A single greasy side chain, a leucine on an exposed loop, sits at the centre of this site, and both antibody chains close around it. The target is a DUF2846 domain-containing protein from Gammaproteobacteria. The binder is an antibody Fv, a heavy chain (H:) paired with a light chain (L:). Every structure and binding outcome here is a computed prediction; none was measured in a laboratory.

Target sequence: MRKILPIIMLAVLSGCASIPKDAPPYRPAPIANDNSGTLYIYRVGAYPILRTPSILVDSNKIIDPPEKAYTWIYLSPGNHNVTVDWAWDAGWPDLSFEIPIEAGKEHFLKITGSFENLGLKYRAGSEALYMEKSIAEKELKECCRYI

Starting binder: VH: EVQLQESGPSLVKPSQTLSLTCSVTGDSISKGLWSWIRKFPGNKLEYMGYIHYSDYTYYHPSLKSRISITRDTSKNQYYLQLNSVTTEDTATYYCARGGLDYWGQGTSVTVSS VL: DIVLTQSPATLSVTPGDSVSLSCRASQSVFQFLHWYQQKSHESPRLLIKYATQLVSGIPSRFSGSGSGTDFTLSINSVETEDFGMYFCQQDADLPVTFGGGTKLEIK

Computed backbone of the complex, before any changes:
């Protein structure tokens, strides 16, 4: 059965055109069946807009997020290394840091822009922020679609 | 060598749907971002939107109610659909790779009775 | 929307002249300003990315400078193949926008 958005497409199907699916809005990840923690990764305001960074956890690539997209993964409890790897032509250094994962808990990582004062001018950069759940969920509901 | 090529009708009547295809060779649309841009008479360029390899899309706000960008990975093609066109949609349409580093040759579309 | 204003609209020069083309943004785009050349009946060609970085294969007579709101494309010793339209483009904010262009033409 084709998924048809209920508000628009039954009226316009005379030509058999398919309507592209929108990525789903924010919804909490399913509860893990084991002792895993959950890591959400979302991107808001990370420049340049027409490039995607690669997000790696423990050297494994998870996603290349476009602007206003999110995903999630399960991770074992303990420290995990996160790398934000931009294409060399974006002009900023990679970010690398550790994030502690607690059993049965949710963790939120925001990929965003930063500013560097170079005296008479500013240079934008990239940063990753560990976000408090209530703030992150509010942002995710407003900004982001699941990928 | 990355190449993009637009194809589709050169003439569309007002109120109809404009449908264009971008065929990509030398790179895979199963990664990165893939864009549509148009140039109006008078040399005004407008960024229309993109599709991400996950099927996530971004659309220019002025087009959001009538634009659709889709893809077919098996053909290495992606598509523009613009509904309810008017004469103001007359333009040259380009497809381009993510950071707009490679562009197609462009296809001229006239919207006229 | 971020408006990019290019000046002059037309620049008439003799081959061998050195020229500067201006692009001014209505708000800071930091370094996220790119320059394109478009000759008649051709698609745009990326020349400079991130304000100052020359794209591989582009002649070294092209250079870019600036950050924030004021940007310049310079062509040292214009050659006959350089005549055409030049556009700036920003991807610091959505919607992505282009400047109105500068036509570089033979005097």
């Amino acid at each position: 059965m084709r998924k048809i958005l209920p508000i628009i497409m039954l009226a316009v199907l005379s030509g058999c055109a398919s309507i592209p699916k929108d990525a789903p809005p924010y919804r909490p990840a399913p509860i893990a069946n084991d002792n895993s923690g959950t890591l959400y990764i979302y991107r808001v305001g990370a420049y340049p807009i027409l490039r995607t960074p690669s997000i790696l956890v423990d050297s494994n690539k998870i996603i290349d997020p476009p602007e206003k997209a999110y995903t999630w993964i399960y991770l074992s409890p303990g420290n995990h290394n996160v790398t934000v790897d931009w294409a060399w032509d974006a002009g900023w250094p990679d970010l690398s840091f550790e994030i502690p994962i607690e059993a049965g808990k949710e963790h939120f990582l925001k990929i965003t822009g930063s500013f560097e004062n170079l005296g008479l001018k500013y240079r934008a950069g990239s940063e990753a922020l560990y976000m408090e759940k209530s703030i992150a969920e509010k942002e995710l509901k407003e900004c982001c679609r699941y990928i | 060598e990355v190449q993009l090529q637009e194809s589709g009708p050169s003439l569309v009547k007002p109120s109809q749907t404009l449908s264009l295809t971008c065929s990509v060779t030398g790179d895979s649309i199963s990664k990165g971002l893939w864009s549509w841009i148009r140039k109006f008479p008078g040399n005004k360029l407008e960024y229309m939107g993109y599709i991400h390899y996950s099927d996530y899309t971004y659309y220019h706000p002025s087009l959001k109610s009538r634009i659709s960008i889709t893809r077919d990975t098996s053909k290495n093609q992606y598509y523009l659909q613009l509904n309810s066109v008017t004469t103001e949609d007359t333009a040259t349409y380009y497809c381009a790779r993510g950071g707009l580093d490679y562009w197609g040759q462009g296809t001229s579309v006239t919207v006229s009775s | 929307d971020i408006v990019l204003t290019q000046s002059p609209a037309t620049l008439s020069v003799t081959p061998g002249d050195s020229v500067s083309l201006s692009c001014r943004a209505s708000q800071s785009v930091f370094q996220f300003l790119h320059w394109y050349q478009q000759k008649s009946h051709e698609s745009p060609r990326l020349l400079i990315k991130y304000a100052t970085q020359l794209v591989s294969g582009i002649p070294s007579r092209f250079s870019g400078s600036g950050s924030g709101t004021d940007f310049t494309l310079s062509i040292n010793s214009v050659e006959t193949e350089d005549f055409g339209m030049y556009f700036c483009q920003q991807d610091a904010d959505l919607p992505v926008t282009f400047g109105g262009g500068t036509k570089l033409e033979i005097k």

Residues are numbered sequentially along each chain; those without a prefix belong to the target. The central leucine is L50. In the starting model H:L33, H:Y47, H:Y50, H:L100, L:D91 and L:V96 all pack against it. To one side, the second heavy-chain loop reaches D64, P66 and K68; to the other, the light chain covers Y47, P48 and A124. Each design below changes the running best, which at first is this starting binder.

### H:Y56→R / L:A92→P

Does H:Y56→R / L:A92→P turn this into a better or a worse binder? A much worse one, by prediction. H:Y56 lies across P66, K68, A69, R145 and I147 and hydrogen-bonds to the backbone of E67 and K68; L:A92 touches Y47. Neither replacement settles into a clear position. Arginine's positive charge probably suits a surface holding K68 and R145 poorly. The running best stays as it was.

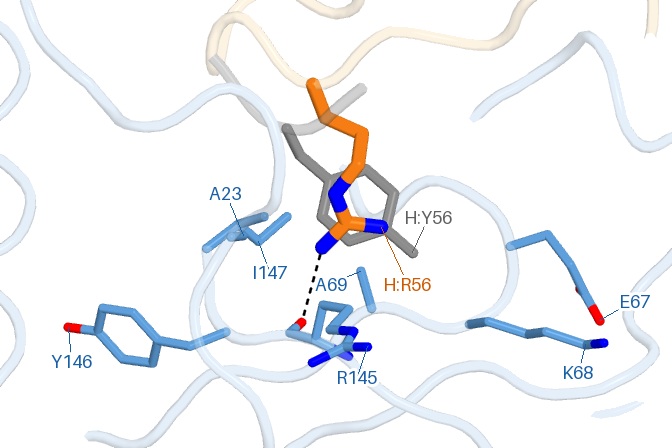
H:Y56→R, with the old side chain in gray, the new one in orange and target residues including K68, R145 and I147 in blue. The close-ups each come from a single predicted structure, whose polar contacts are dashed; the description keeps to bonds found in a majority of the models.

### H:H52→Y / H:S54→K

Suppose we introduce H:H52→Y / H:S54→K. What happens to binding? It is predicted to fall sharply, so neither edit is kept. H:Y52 still hydrogen-bonds to the backbone of D64 and packs on P66, but H:K54 makes only slight contact with I147, where the serine had packed. Nearby, H:Y53 loses its hold on D64, and H:K31 comes close to K61. That meeting of two positive charges may be part of the cost.

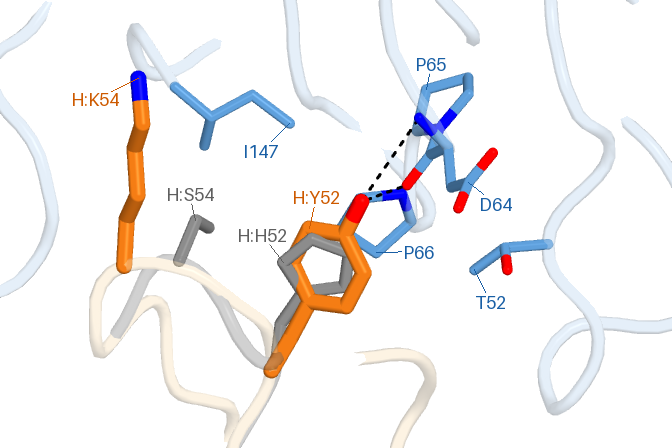
H:H52→Y and H:S54→K beside target residues D64, P66 and I147.

### H:L100→E

Is the H:L100→E variant a weaker or a stronger partner for the target? Much weaker, the model suggests, and the leucine stays. H:L100, in the third heavy-chain loop, packs on L50. The glutamate finds no dependable position there, plausibly because a charged group is a poor match for an oily side chain.

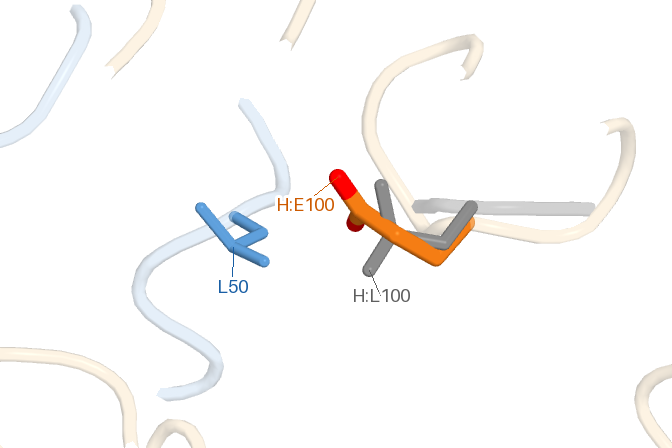
H:L100→E beside target residue L50.

### H:Y53→F

Rate H:Y53→F as positive, negative or null for affinity. Strongly negative, the prediction says, and the edit is dropped. H:Y53 packs on D64 and hydrogen-bonds to its backbone; H:F53 has no well-defined placement. Phenylalanine is tyrosine without the hydroxyl, so the likely loss is that polar contact.

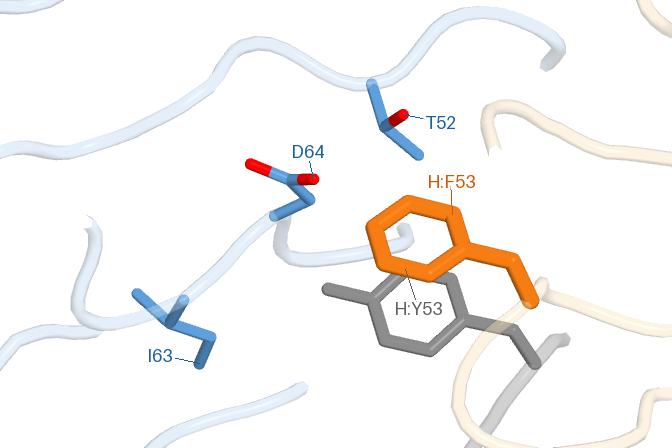
H:Y53→F beside target residues T52, I63 and D64.

### H:S54→L / H:Y56→W

Is the H:S54→L / H:Y56→W variant worse at binding than the running best? Yes, it is predicted to be worse, though not drastically, and the running best stands. H:L54 still packs on I147. H:W56 keeps the tyrosine's packing and adds A23, but gives up the hydrogen bonds to the backbone of E67 and K68. These contacts alone don't settle why the design loses.

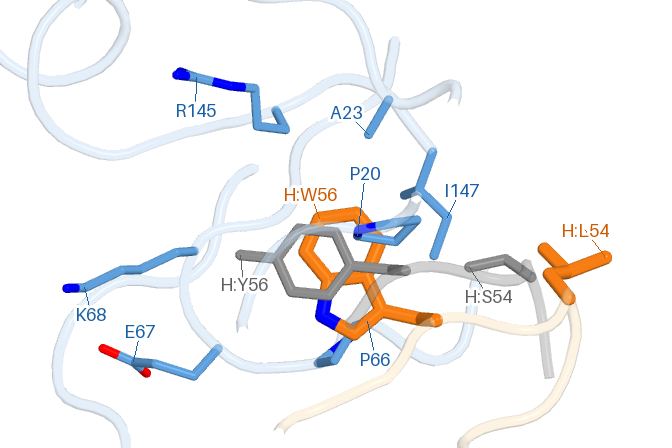
H:S54→L and H:Y56→W beside target residues including A23, K68, R145 and I147.

### H:Y56→F / H:G99→E

Would leaving H:Y56→F / H:G99→E out of the panel mean missing a better binder? Yes, keep it: binding is predicted to improve, and both edits are carried forward. H:F56 also loses the two backbone hydrogen bonds, yet keeps the broad packing and reaches A23. H:E99 now packs on R51, which the glycine scarcely met; their opposite charges probably help. The edits arrive together, so their shares can't be separated.

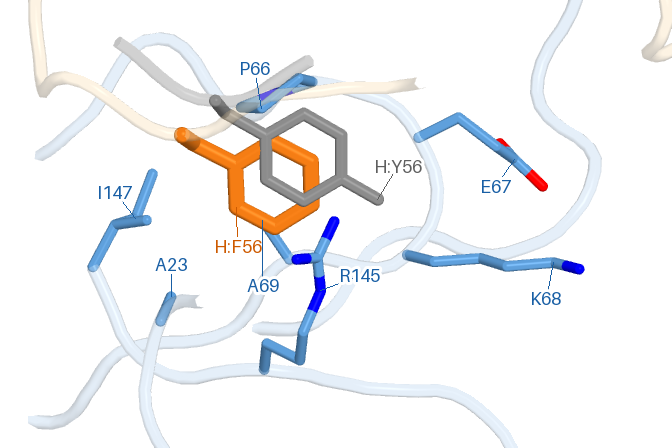
H:Y56→F beside target residues including A23, P66, K68 and R145.

### L:P95→Y

Now L:P95→Y, added to that improved binder: does it make a better binder or a worse one? A better one, the model predicts, so it is carried forward. Neither the proline nor the tyrosine steadily touches the target. Around it, L:L94 moves its packing from I49 to K68, and L:D91 gains contact with P48. Any benefit would have to be indirect, and the contacts don't explain it.

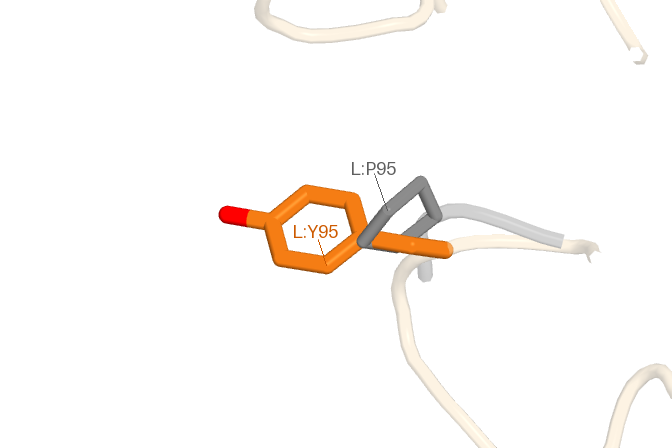
L:P95→Y, with no target residue close enough to be drawn.

### H:H52→Y

H:H52→Y returns, this time alone. What happens to binding? It is predicted to decrease, and the histidine stays. H:Y52 keeps its hydrogen bond to the backbone of D64 and its packing on P66, and adds packing on D64. But H:Y53 loses its packing and backbone hydrogen bond at D64, and H:S54 loses I147. The larger ring may disturb its neighbours more than it helps.

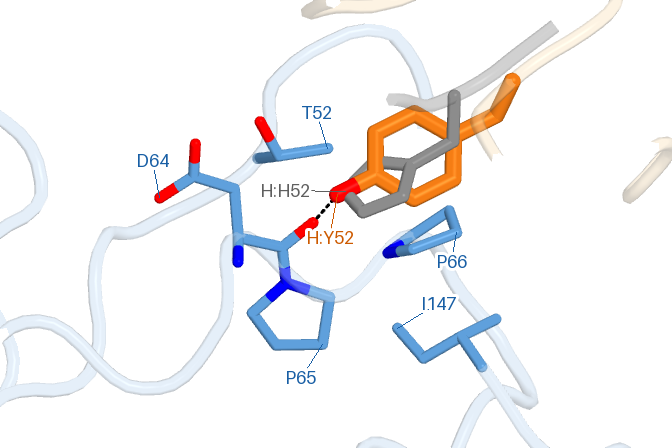
H:H52→Y beside target residues T52, D64, P66 and I147.

### H:Y53→H / L:V29→I

Is the H:Y53→H / L:V29→I variant a weaker or a stronger partner? Apparently neither; it is predicted to bind about the same, and the running best is unchanged. H:H53 gives up the bond to the backbone of D64 but keeps packing on D64 and a hydrogen bond to its side chain, while H:H52 gains one too. That looks like an even trade. L:29 has no steady target contact before or after.

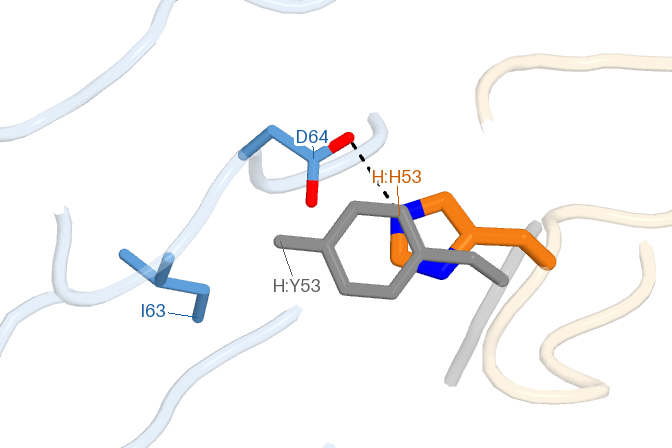
H:Y53→H beside target residues I63 and D64.

### H:Y53→H / L:L94→E

Rate H:Y53→H / L:L94→E for affinity: positive, negative or null? Positive, by prediction, and both edits are carried forward. The histidine behaves at D64 as before. L:E94 replaces packing on K68 with a salt bridge, a natural match of opposite charges, and L:S67 picks up contact with K121. The previous design hints that L:L94→E matters more, but no variant tests it alone.

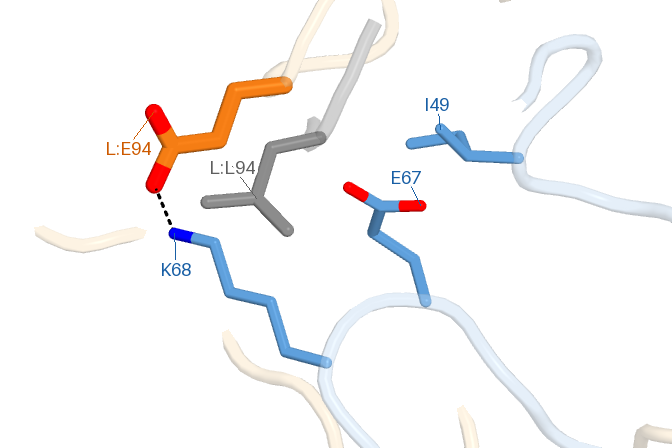
L:L94→E beside target residues I49, E67 and K68.

### H:L33→I / H:Y50→A

Is the H:L33→I / H:Y50→A variant worse than the running best? Yes, far worse in the model, and it is set aside. H:L33 packs on L50 and T52, H:Y50 on L50 and P66; neither replacement takes up a reliable position. Alanine is probably too small to fill the tyrosine's place, but the two edits can't be told apart.

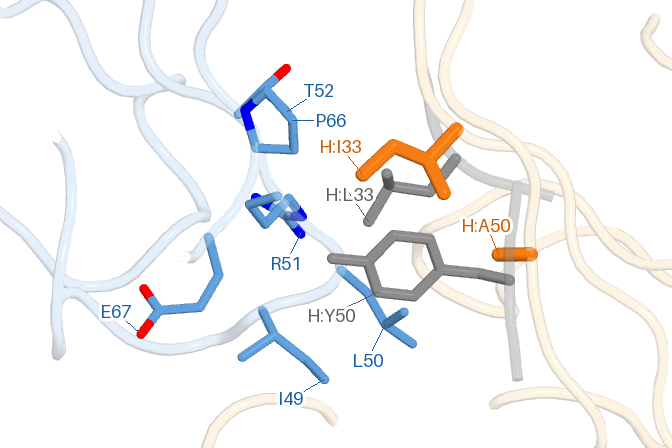
H:L33→I and H:Y50→A beside target residues including L50, T52 and P66.

### H:Y50→I / L:D93→I

If H:Y50→I / L:D93→I were dropped, would a better binder be missed? No, drop it; predicted binding declines steeply. H:I50 only grazes L50 and no longer reaches P66, perhaps because it lacks the tyrosine's size. L:I93 gains packing on Y47, but the salt bridge between L:E94 and K68 disappears, as does the contact of L:V96 with I49.

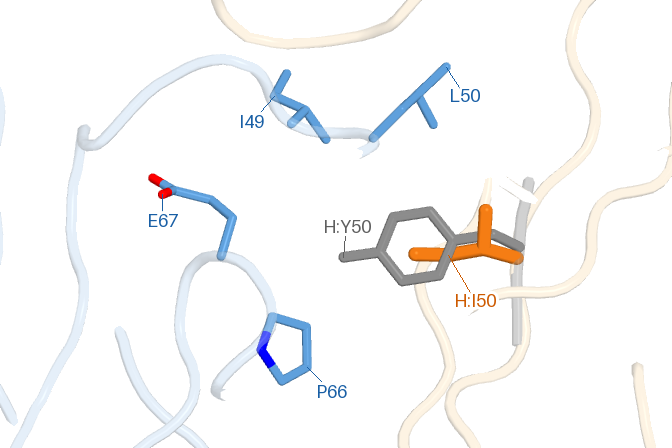
H:Y50→I beside target residues I49, L50, P66 and E67.

### L:D91→Y / L:A92→E

Does L:D91→Y / L:A92→E give a better or a worse binder? A much worse one, the prediction says, so the running best remains. L:Y91 keeps its backbone-to-backbone hydrogen bond with I49 and its packing on P48, but loses L50. L:E92 gains Y47, and H:Y58 and H:E99 add contacts of their own. So large a drop isn't accounted for by this exchange.

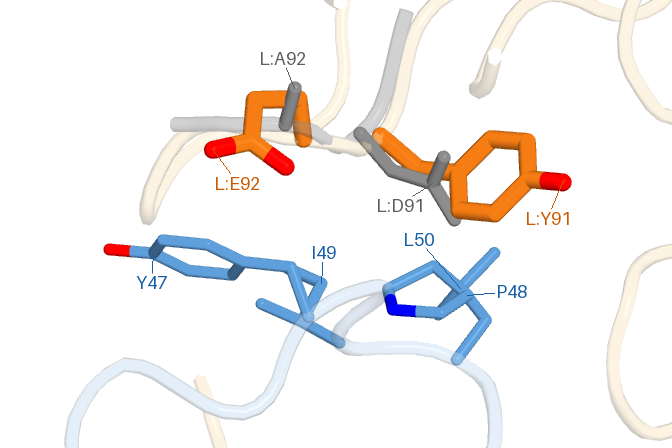
L:D91→Y and L:A92→E beside target residues Y47, P48, I49 and L50.

### H:Y50→V / L:Y50→M

Introduce H:Y50→V / L:Y50→M, and what happens to binding? It is expected to decrease greatly; neither edit is kept. H:V50 has no steady contact with the target, where the tyrosine had packed on L50 and P66. L:M50 still packs on P48 and A90 but loses a hydrogen bond to R51, as methionine has no hydroxyl. Either loss could contribute.

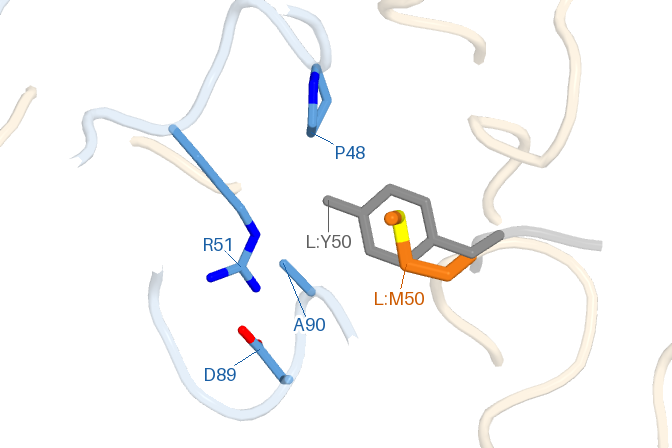
L:Y50→M beside target residues P48, R51, D89 and A90.

### H:Y50→G / L:F30→Y

Is the H:Y50→G / L:F30→Y variant weaker or stronger? Much weaker, it appears from the model, and it is not adopted. Glycine has no side chain to pack on L50 and P66, a likely reason for the loss. L:Y30 keeps the phenylalanine's packing on F115 and A124. H:Y58 gains contacts with P66 and E67, evidently without making up the difference.

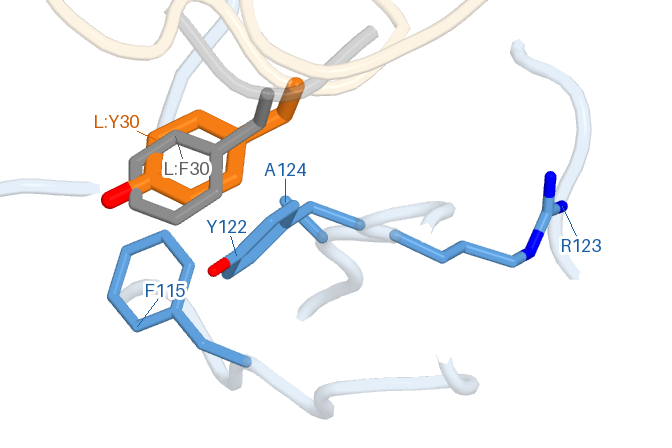
L:F30→Y beside target residues F115, Y122, R123 and A124.

### The overall best

The best design carries H:Y53→H, H:Y56→F, H:G99→E, L:L94→E and L:P95→Y, and is predicted to bind far better than the start.

Final binder: VH: EVQLQESGPSLVKPSQTLSLTCSVTGDSISKGLWSWIRKFPGNKLEYMGYIHHSDFTYYHPSLKSRISITRDTSKNQYYLQLNSVTTEDTATYYCARGELDYWGQGTSVTVSS VL: DIVLTQSPATLSVTPGDSVSLSCRASQSVFQFLHWYQQKSHESPRLLIKYATQLVSGIPSRFSGSGSGTDFTLSINSVETEDFGMYFCQQDADEYVTFGGGTKLEIK

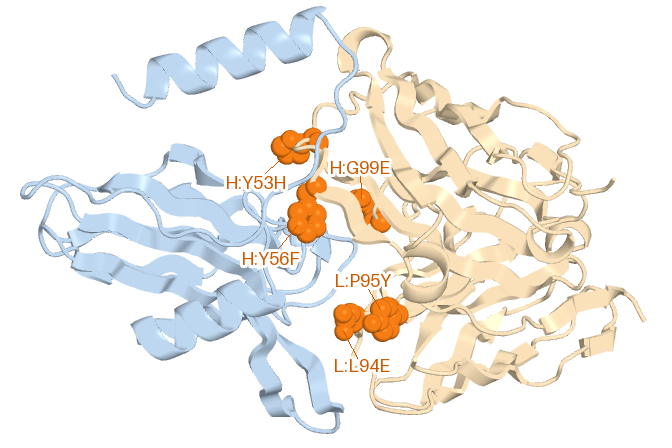
The whole final complex, with the target in pale blue, the binder in pale orange and the side chains that differ from the start as orange spheres.

### What this target wants from a binder

Around L50, the predictions favor oily or aromatic side chains. H:L100 should stay free of charge, and H:Y50 should stay large and aromatic: alanine, isoleucine, valine and glycine all accompany steep losses, though always alongside another edit.

At D64, H:53 needs a polar group that can hydrogen-bond; tyrosine and histidine serve, phenylalanine does not. Histidine is favored over tyrosine at H:52. H:56 suits a broad, uncharged aromatic, with phenylalanine in the improved design; tryptophan and arginine appear only in losing pairs.

Charge pays where it meets its opposite: an acid at L:94 for K68 and, more tentatively, one at H:99 for R51. Avoid adding positive charge near K68 and R145. Leave L:D91 and L:A92 alone, since changing both is costly for reasons still unclear. L:P95→Y is favored without a contact to explain it, while L:F30 and L:Y50 remain open questions, having been changed only alongside H:Y50.